# Side-chain changes at the interface of a minibinder and a halobacterial DUF5791 protein

The target was a DUF5791 family protein from Halobacteria, or possibly one domain of it, with the sequence: MFYEQRLSVPDTRDSLRTEYDDDLRSALEHAGLEQAEIETDVDRLKLEALRDGEAPDLTLEEAAQIQSLQDGEPDPETIVELAGEHLLLGMTTAVVDVDTLAADLDGGLGATEIQQKIERRAPMTFEEYVAIQYAIVDRGM

The starting design was a 67-residue helical minibinder with the sequence: SEALREYGPPMVQKMKEYLEMIAEYFIENDSPEEKKYILDNLEWAKKVTSPAFAELVQRLIDLLKAN

The two are predicted to dock like this:
């Protein structure tokens, strides 16, 4: 699950996104497309793209809502909280700060912006979550 | 009831195991600079996490400062 601890990442960020999208797709298949559209705030076109193996532009909240459809998963609010806590603890273990992450992300996000998103003071996209997670775990390897 | 809102027991256990890994890394680390960073980052995490996890993080901080 995207909000769980991991000790390694695949060779690329895109491969990491695919691993997480596979978990989301499994949850979507479990609920079915019609029920997922009723239970989440995710647009049907995004759900169809995910089903079809594409990487739709999701917010972190949308990814959490989809993941929550699977048996044994927490509600979306809990998943988003765990995701943020996971990133913070990962930064601690990898001895990496937001300035280092900003440099690793090649100017896509500034250090203050990363800090605000991790603190849940600004919204985070799922692509941003995957990028930050990848950078943290890759440095700790 | 509020404890049940967090998530199932496996997720709680994984978070505790992560805090234990941080403790082991800190104790075995020979770098005063990295030890200070770990403590500073745990203080930040305590301020932005849920009250339940903030309590666990504070206990870890206290343990590390005693060693």
């Amino acid at each position: 699950m995207f909000y769980e601890q991991r000790l390694s990442v695949p060779d690329t960020r895109d491969s990491l996104r695919t691993e997480y999208d596979d978990d989301l797709r499994s949850a979507l298949e479990h609920a079915g497309l019609e029920q997922a559209e009723i239970e989440t705030d995710v647009d049907r076109l995004k759900l169809e793209a995910l089903r079809d193996g594409e990487a739709p532009d999701l917010t972190l909240e949308e990814a959490a809502q989809i993941q929550s459809l699977q048996d044994g998963e927490p509600d979306p609010e809990t998943i988003v909280e765990l995701a943020g806590e996971h990133l913070l603890l990962g930064m601690t273990t990898a001895v990496v700060d937001v300035d280092t992450l900003a440099a690793d992300l090649d100017g896509g996000l500034g250090a203050t912006e990363i800090q605000q998103k991790i603190e849940r003071r600004a919204p985070m996209t799922f692509e941003e979550y995957v990028a930050i997670q990848y950078a943290i775990v890759d440095r700790g390897m | 009831s509020e404890a049940l809102r967090e998530y199932g027991p496996p997720m709680v256990q994984k978070m505790k195991e992560y805090l234990e890994m941080i403790a082991e890394y800190f104790i075995e680390n020979d770098s005063p600079e990295e030890k200070k960073y770990i403590l500073d980052n745990l203080e930040w995490a305590k301020k932005v996490t849920s009250p339940a996890f903030a309590e666990l993080v504070q206990r870890l901080i206290d343990l590390l400062k005693a060693n």

In the starting complex, binder helices 2 and 3 lay against a helical stretch of the target that presented Leu88, Leu89 and Thr92, followed by Val95 in a loop. The target's acidic residues Glu4, Glu85 and Glu119 supplied polar contacts. All structures and binding effects described here were computed, and none was measured. Each design was compared with the parent sequence, meaning the best sequence at that point.

## 1. Tyr7Asn and Ile38His

Binder Tyr7, in helix 1, rested on target Leu82, while Ile38, in helix 3, grazed target Thr92. With Tyr7Asn and Ile38His, predicted binding came out weaker than for the parent sequence, which was retained. The variant could not be placed reliably on the target. Both changes reduced hydrophobic surface, a plausible cost, but their effects could not be separated.

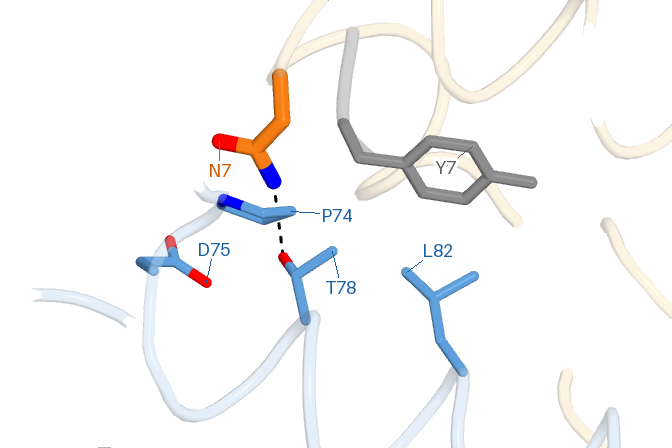
Tyr7Asn is shown with the old side chain in gray, the new one in orange, and target Pro74, Asp75, Thr78 and Leu82 in blue. Each close-up shows one of several predicted models, with close polar atoms joined by dashes; the text follows the consensus of the predictions, so the two can differ.

## 2. Tyr18Lys

In helix 2, binder Tyr18 lay against target Gln5, His86 and Leu89 and hydrogen-bonded to the Gly90 backbone. Set against the parent sequence, the Tyr18Lys variant was indistinguishable in predicted binding and was not adopted. Lysine kept only the contact with target Leu89, suggesting that the aromatic ring was dispensable.

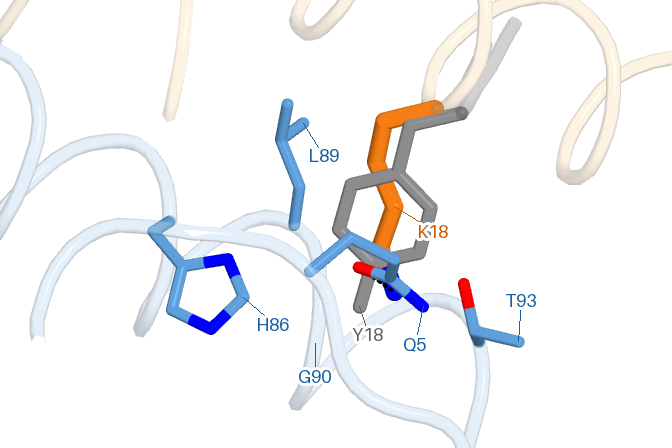
Tyr18Lys is shown with target Gln5, His86, Leu89, Gly90 and Thr93.

## 3. Glu6Lys

Binder Glu6, in helix 1, had no persistent contact with the target. Glu6Lys appeared to help modelled binding greatly and entered the parent sequence. The lysine formed a salt bridge with target Glu81, and binder Tyr18 gained a hydrogen bond to target Thr93. Reversing the charge probably replaced repulsion from an acidic surface with attraction.

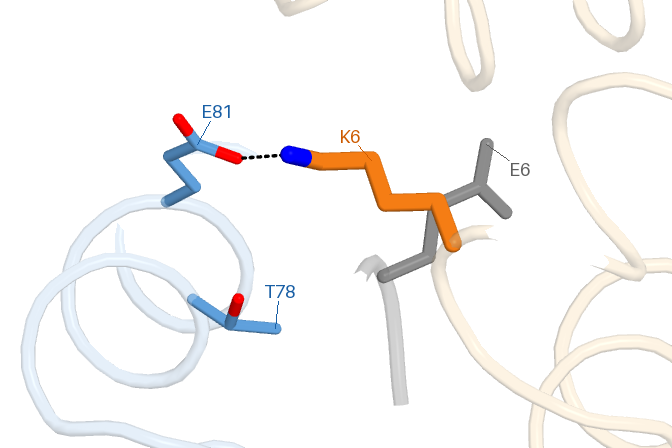
Glu6Lys is shown with target Thr78 and Glu81.

## 4. Tyr18Lys in the presence of Lys6

Binder Tyr18 now contacted target Gln5, Leu89 and Thr93, hydrogen-bonding to the last. Tyr18Lys was predicted to be favorable and was carried forward. In a shifted pose, the lysine formed a salt bridge with target Glu4 and a hydrogen bond to the Gln5 backbone. Binder Met11 reached target Pro74, and binder Ile22 moved from target Leu89 to Gln5 and Leu7. Binder Leu19 also left target Leu89, and binder Tyr7 lost a hydrogen bond to target Glu85. Since the same change had been neutral alongside Glu6, its value apparently depended on Lys6.

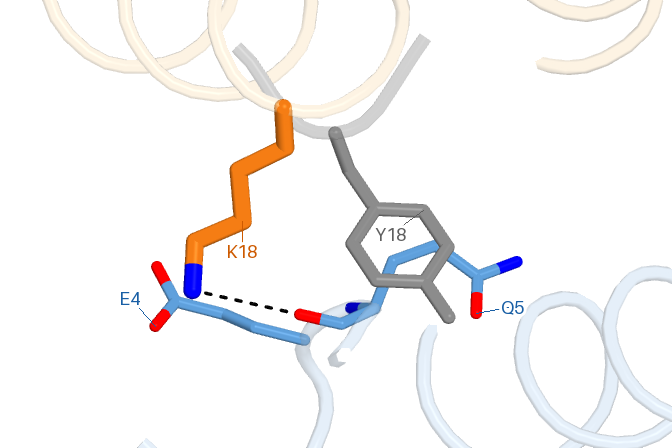
Tyr18Lys is shown with target Glu4 and Gln5, the old binder superimposed on the new pose.

## 5. Ile38Thr

Binder Ile38 lightly touched target Thr93 and Val95. Ile38Thr was predicted to weaken binding greatly and was discarded. Threonine only brushed target Thr92. Such sparse contacts did not explain the size of the loss, although a smaller, polar side chain may have disturbed the packing of helix 3.

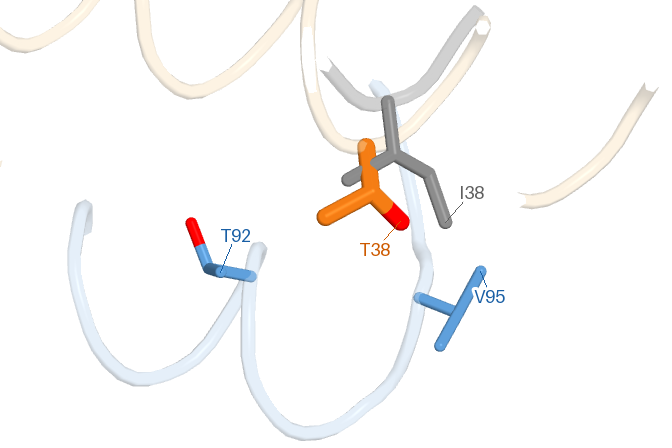
Ile38Thr is shown with target Thr92 and Val95, the old binder superimposed on the new pose.

## 6. Tyr25Trp

Binder Tyr25, in helix 2, grazed Gly140 and Met141 at the end of the target chain. With Tyr25Trp, computed binding came out weaker, so tyrosine stayed. The larger ring lay more fully against target Met141, which left the loss unexplained by contacts alone.

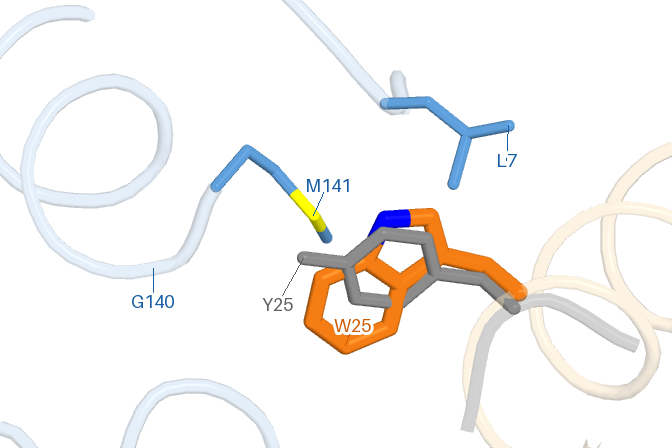
Tyr25Trp is shown with target Leu7, Gly140 and Met141.

## 7. Lys14Glu and Phe26Ile

In binder helix 2, Lys14 formed a salt bridge with target Glu4, and Phe26 rested on target Thr93. The variant carrying Lys14Glu and Phe26Ile was far inferior to the parent sequence in predicted binding and was set aside. No dependable pose emerged. Glutamate would be expected to repel target Glu4, and isoleucine offers less packing surface than phenylalanine, so either change could have contributed.

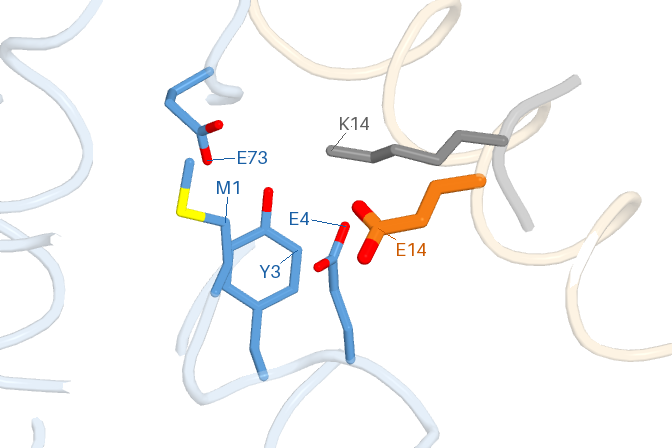
Lys14Glu is shown with target Met1, Tyr3, Glu4 and Glu73, the variant superimposed on the earlier design's pose.

## 8. Lys6Gln

Binder Lys6 was paired with target Glu81. Lys6Gln appeared to hurt modelled binding severely, and lysine was kept. Glutamine found no lasting partner, and the pose shifted. Binder Tyr7 and Lys18 gained hydrogen bonds to target Glu81 and Gln5, respectively, while binder Ile22 and Phe26 lost packing contacts. Because glutamine is polar but neutral, the result suggested that the positive charge itself mattered.

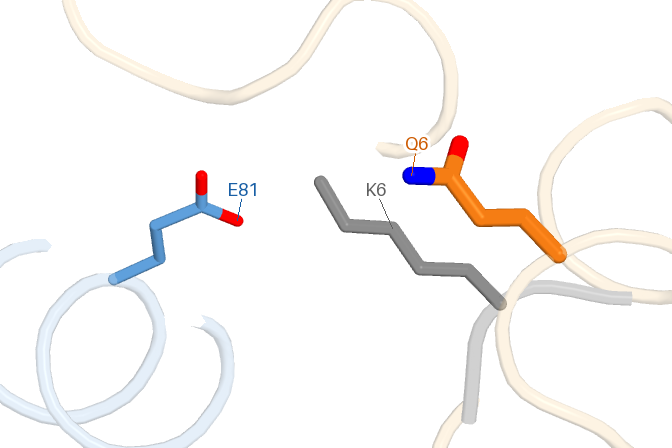
Lys6Gln is shown with target Glu81.

## 9. Tyr25Val

Binder Tyr25 still made only glancing contact with target Gly140 and Met141. Tyr25Val had no appreciable predicted effect, and the parent sequence stood. Valine brushed target Thr93 and Val95 in an altered pose. Binder Met11 moved from target Pro74 to Leu82, binder Lys18 settled against target Gln5 and Leu89, and binder Ile22 left target Gln5 and Leu7. These gains and losses may have balanced.

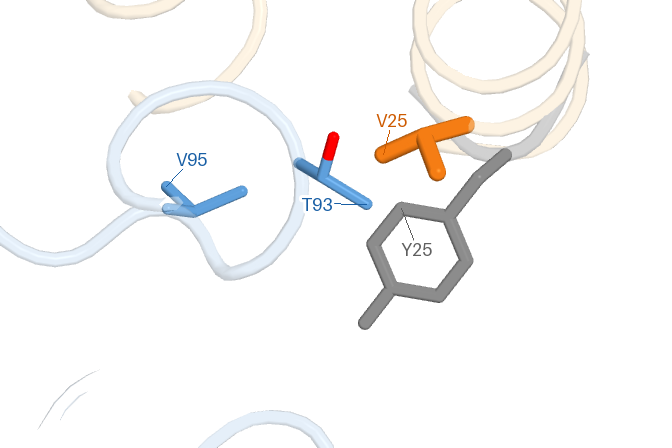
Tyr25Val is shown with target Thr93 and Val95, the old binder superimposed on the new pose.

## 10. Ala45Val and Lys47Glu

In binder helix 3, Ala45 just reached target Thr92, and Lys47 had no stable target contact. Together, Ala45Val and Lys47Glu were predicted to be strongly unfavorable, and neither was kept. Valine met target Leu88, and the binder shifted much as it had with Tyr25Val, so that rearrangement alone was an unlikely cause. Valine's lower helix propensity or the added negative charge near an acidic target might have been responsible.

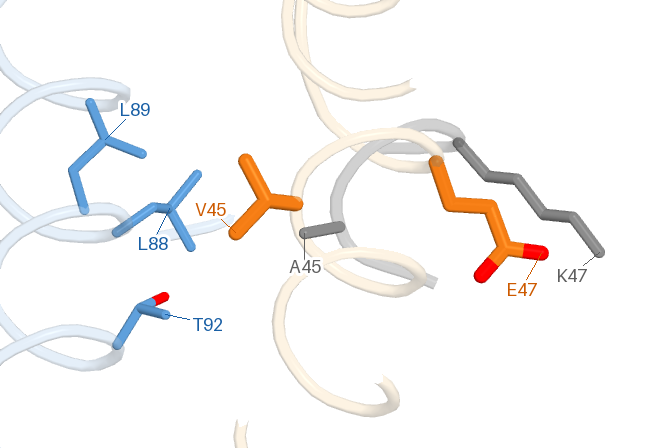
Ala45Val and Lys47Glu are shown with target Leu88, Leu89 and Thr92, the old binder superimposed on the new pose.

## 11. Asn41His

Binder Asn41, in helix 3, made marginal contact with target Thr92. With Asn41His, predicted binding came out far weaker, and asparagine was retained. Histidine contacted target Met91 and Thr92 and hydrogen-bonded to Thr92 and the Leu88 backbone. The pose shifted, giving binder Tyr7, Tyr37 and Trp44 new contacts but separating binder Met11 from target Pro74 and binder Ile22 from target Gln5 and Leu7. Those same losses had been tolerated with Tyr25Val, so the contacts offered no clear explanation.

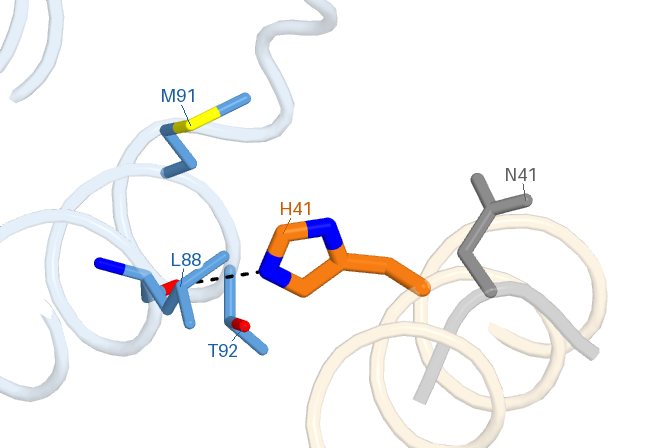
Asn41His is shown with target Leu88, Met91 and Thr92, the old binder superimposed on the new pose.

## 12. Lys6His and Phe53His

Binder Lys6 bridged to target Glu81, while Phe53, in helix 4, covered target Leu82, Glu85 and Leu89. Compared with the parent sequence, the variant with Lys6His and Phe53His was far inferior in computed binding and was dropped. Its position on the target was uncertain. Histidine, mostly uncharged at neutral pH and more polar than phenylalanine, may have substituted poorly at either site.

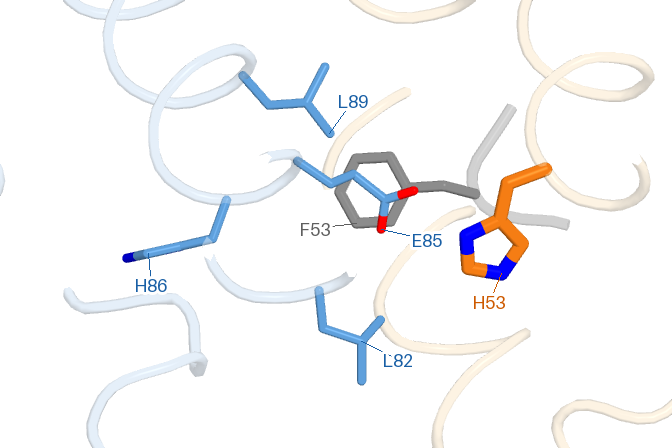
Phe53His is shown with target Leu82, Glu85, His86 and Leu89.

## 13. Arg59Tyr

Binder Arg59, in helix 4, made no sustained contact with the target. Arg59Tyr appeared to help predicted binding and joined the parent sequence. Tyrosine likewise had no steady partner on the target, so the benefit may have been indirect, perhaps arising within the binder's own fold.

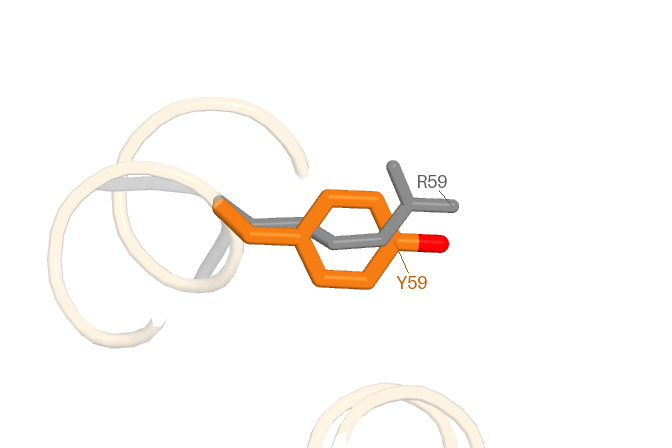
Arg59Tyr is shown, with no target residue close enough to be drawn.

## 14. Met21Ile and Asp30Arg

Binder Met21, in helix 2, lay against target Leu7, and Asp30, in the following binder loop, lacked a regular target contact. Met21Ile with Asp30Arg was computed to be favorable, and both were carried forward. Isoleucine preserved the contact with target Leu7, arginine hydrogen-bonded to the backbone of target Thr93, and binder Tyr25 gained a hydrogen bond to the backbone of target Met141. The new bonds and more positive charge may have helped, but neither change was tested alone.

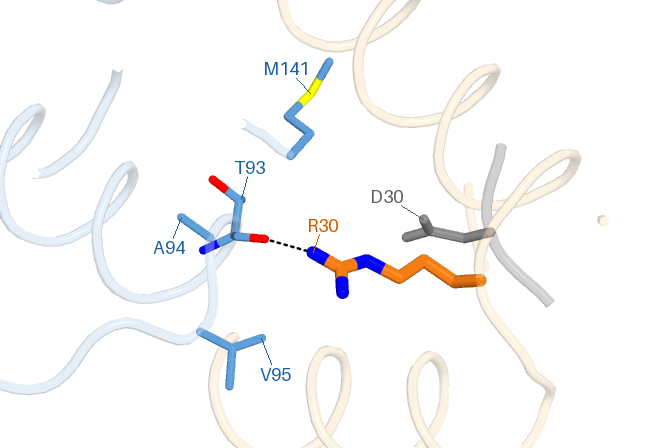
Asp30Arg is shown with target Thr93, Ala94, Val95 and Met141.

## 15. Phe53Lys

Binder Phe53 sat against target Leu82, Glu85, His86 and Leu89. Phe53Lys was predicted to weaken binding sharply and was rejected. No reliable arrangement of the complex was obtained. Despite the nearby glutamate, this patch probably needed a broad nonpolar side chain over its leucines, a reading also consistent with the design containing Phe53His.

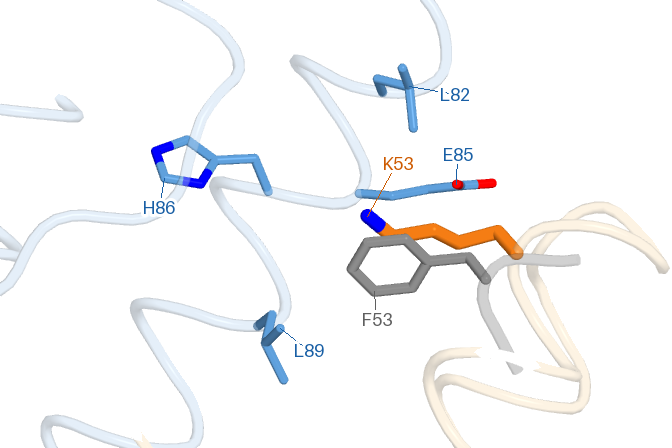
Phe53Lys is shown with target Leu82, Glu85, His86 and Leu89.

## 16. Leu60Met

Binder Leu60, in helix 4, skimmed target Leu89 and Thr93. With Leu60Met, modelled binding came out weaker, and leucine remained. Methionine kept only the light contact with target Thr93. Binder Lys18 regained a salt bridge to target Glu4 that had lapsed in the parent sequence, while binder Ile22 lost contact with target Met141. The more flexible methionine may have packed less snugly.

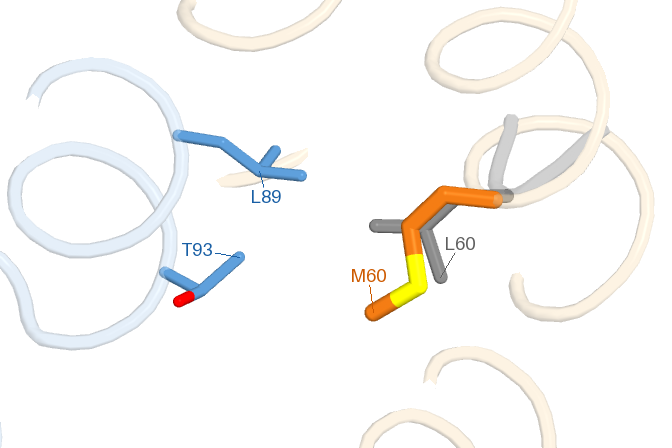
Leu60Met is shown with target Leu89 and Thr93.

## 17. Met11Val

Binder Met11, in helix 2, contacted target Tyr3 and Pro74. The Met11Val variant about matched the parent sequence in predicted binding and was not adopted. Valine retained only target Pro74. Binder Met15 and Tyr25 gained packing against target Leu82 and Leu7, respectively. This perhaps offset the loss of hydrogen bonds from binder Lys18 and Tyr25 and of the contact between binder Ile22 and target Met141.

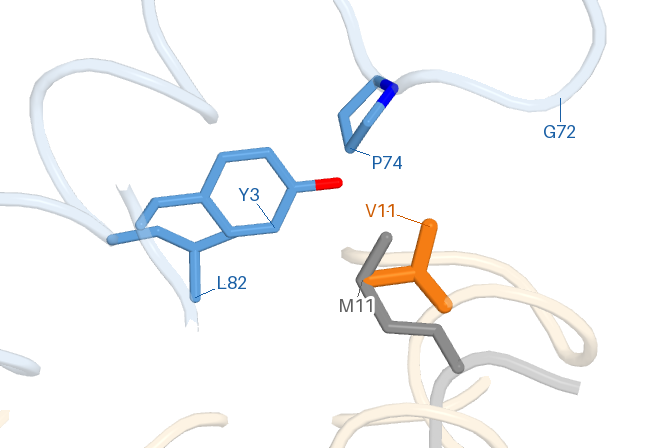
Met11Val is shown with target Tyr3, Gly72, Pro74 and Leu82.

## The final design and the preferences of the target

The best sequence was design 14, which combined Glu6Lys, Tyr18Lys, Met21Ile, Asp30Arg and Arg59Tyr. Its interface was modelled with confidence, and it was predicted to bind far more strongly than the starting design.

Its sequence was: SEALRKYGPPMVQKMKEKLEIIAEYFIENRSPEEKKYILDNLEWAKKVTSPAFAELVQYLIDLLKAN

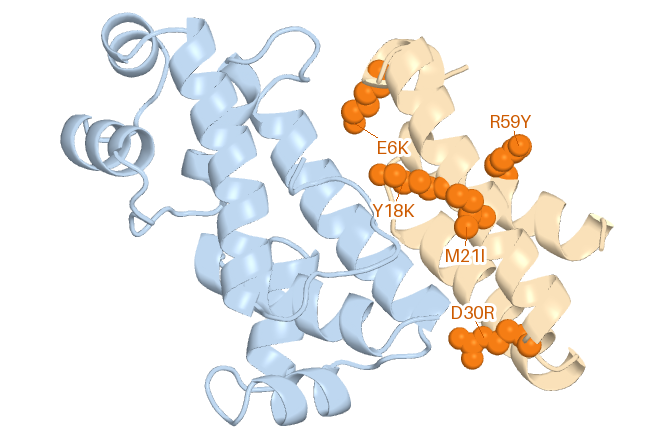
The final complex is shown with the target in pale blue, the binder in pale orange, and side chains that differ from the start as orange spheres.

The predictions favored positive charges facing the target's acidic residues. The clearest case was binder Lys6 opposite target Glu81. Binder Lys14 paired with target Glu4, and binder Lys18, beside target Glu4 and Gln5, helped once Lys6 was present. Further polar contacts ran from binder Ser50 to target Glu81 and Glu85, and from binder Arg30 to the backbone of target Thr93.

Nonpolar packing was favored alongside these contacts, above all binder Phe53 over target Leu82 and Leu89 and binder Ile38 beside target Val95. Binder Tyr7, Ile21, Ile22 and Phe26 extended that surface, although their individual contributions were not isolated. Binder positions 11 and 25 tolerated valine, while tyrosine at 59 and leucine at 60 were preferred despite little or no target contact.

The predictions argued against removing the binder's positive charge at position 6, placing polar residues at 38 or 53, or introducing the bulkier tryptophan at 25 or histidine at 41, even where these added contacts. Glutamates at binder positions 14 and 47 were also suspect, although each was examined only alongside another change.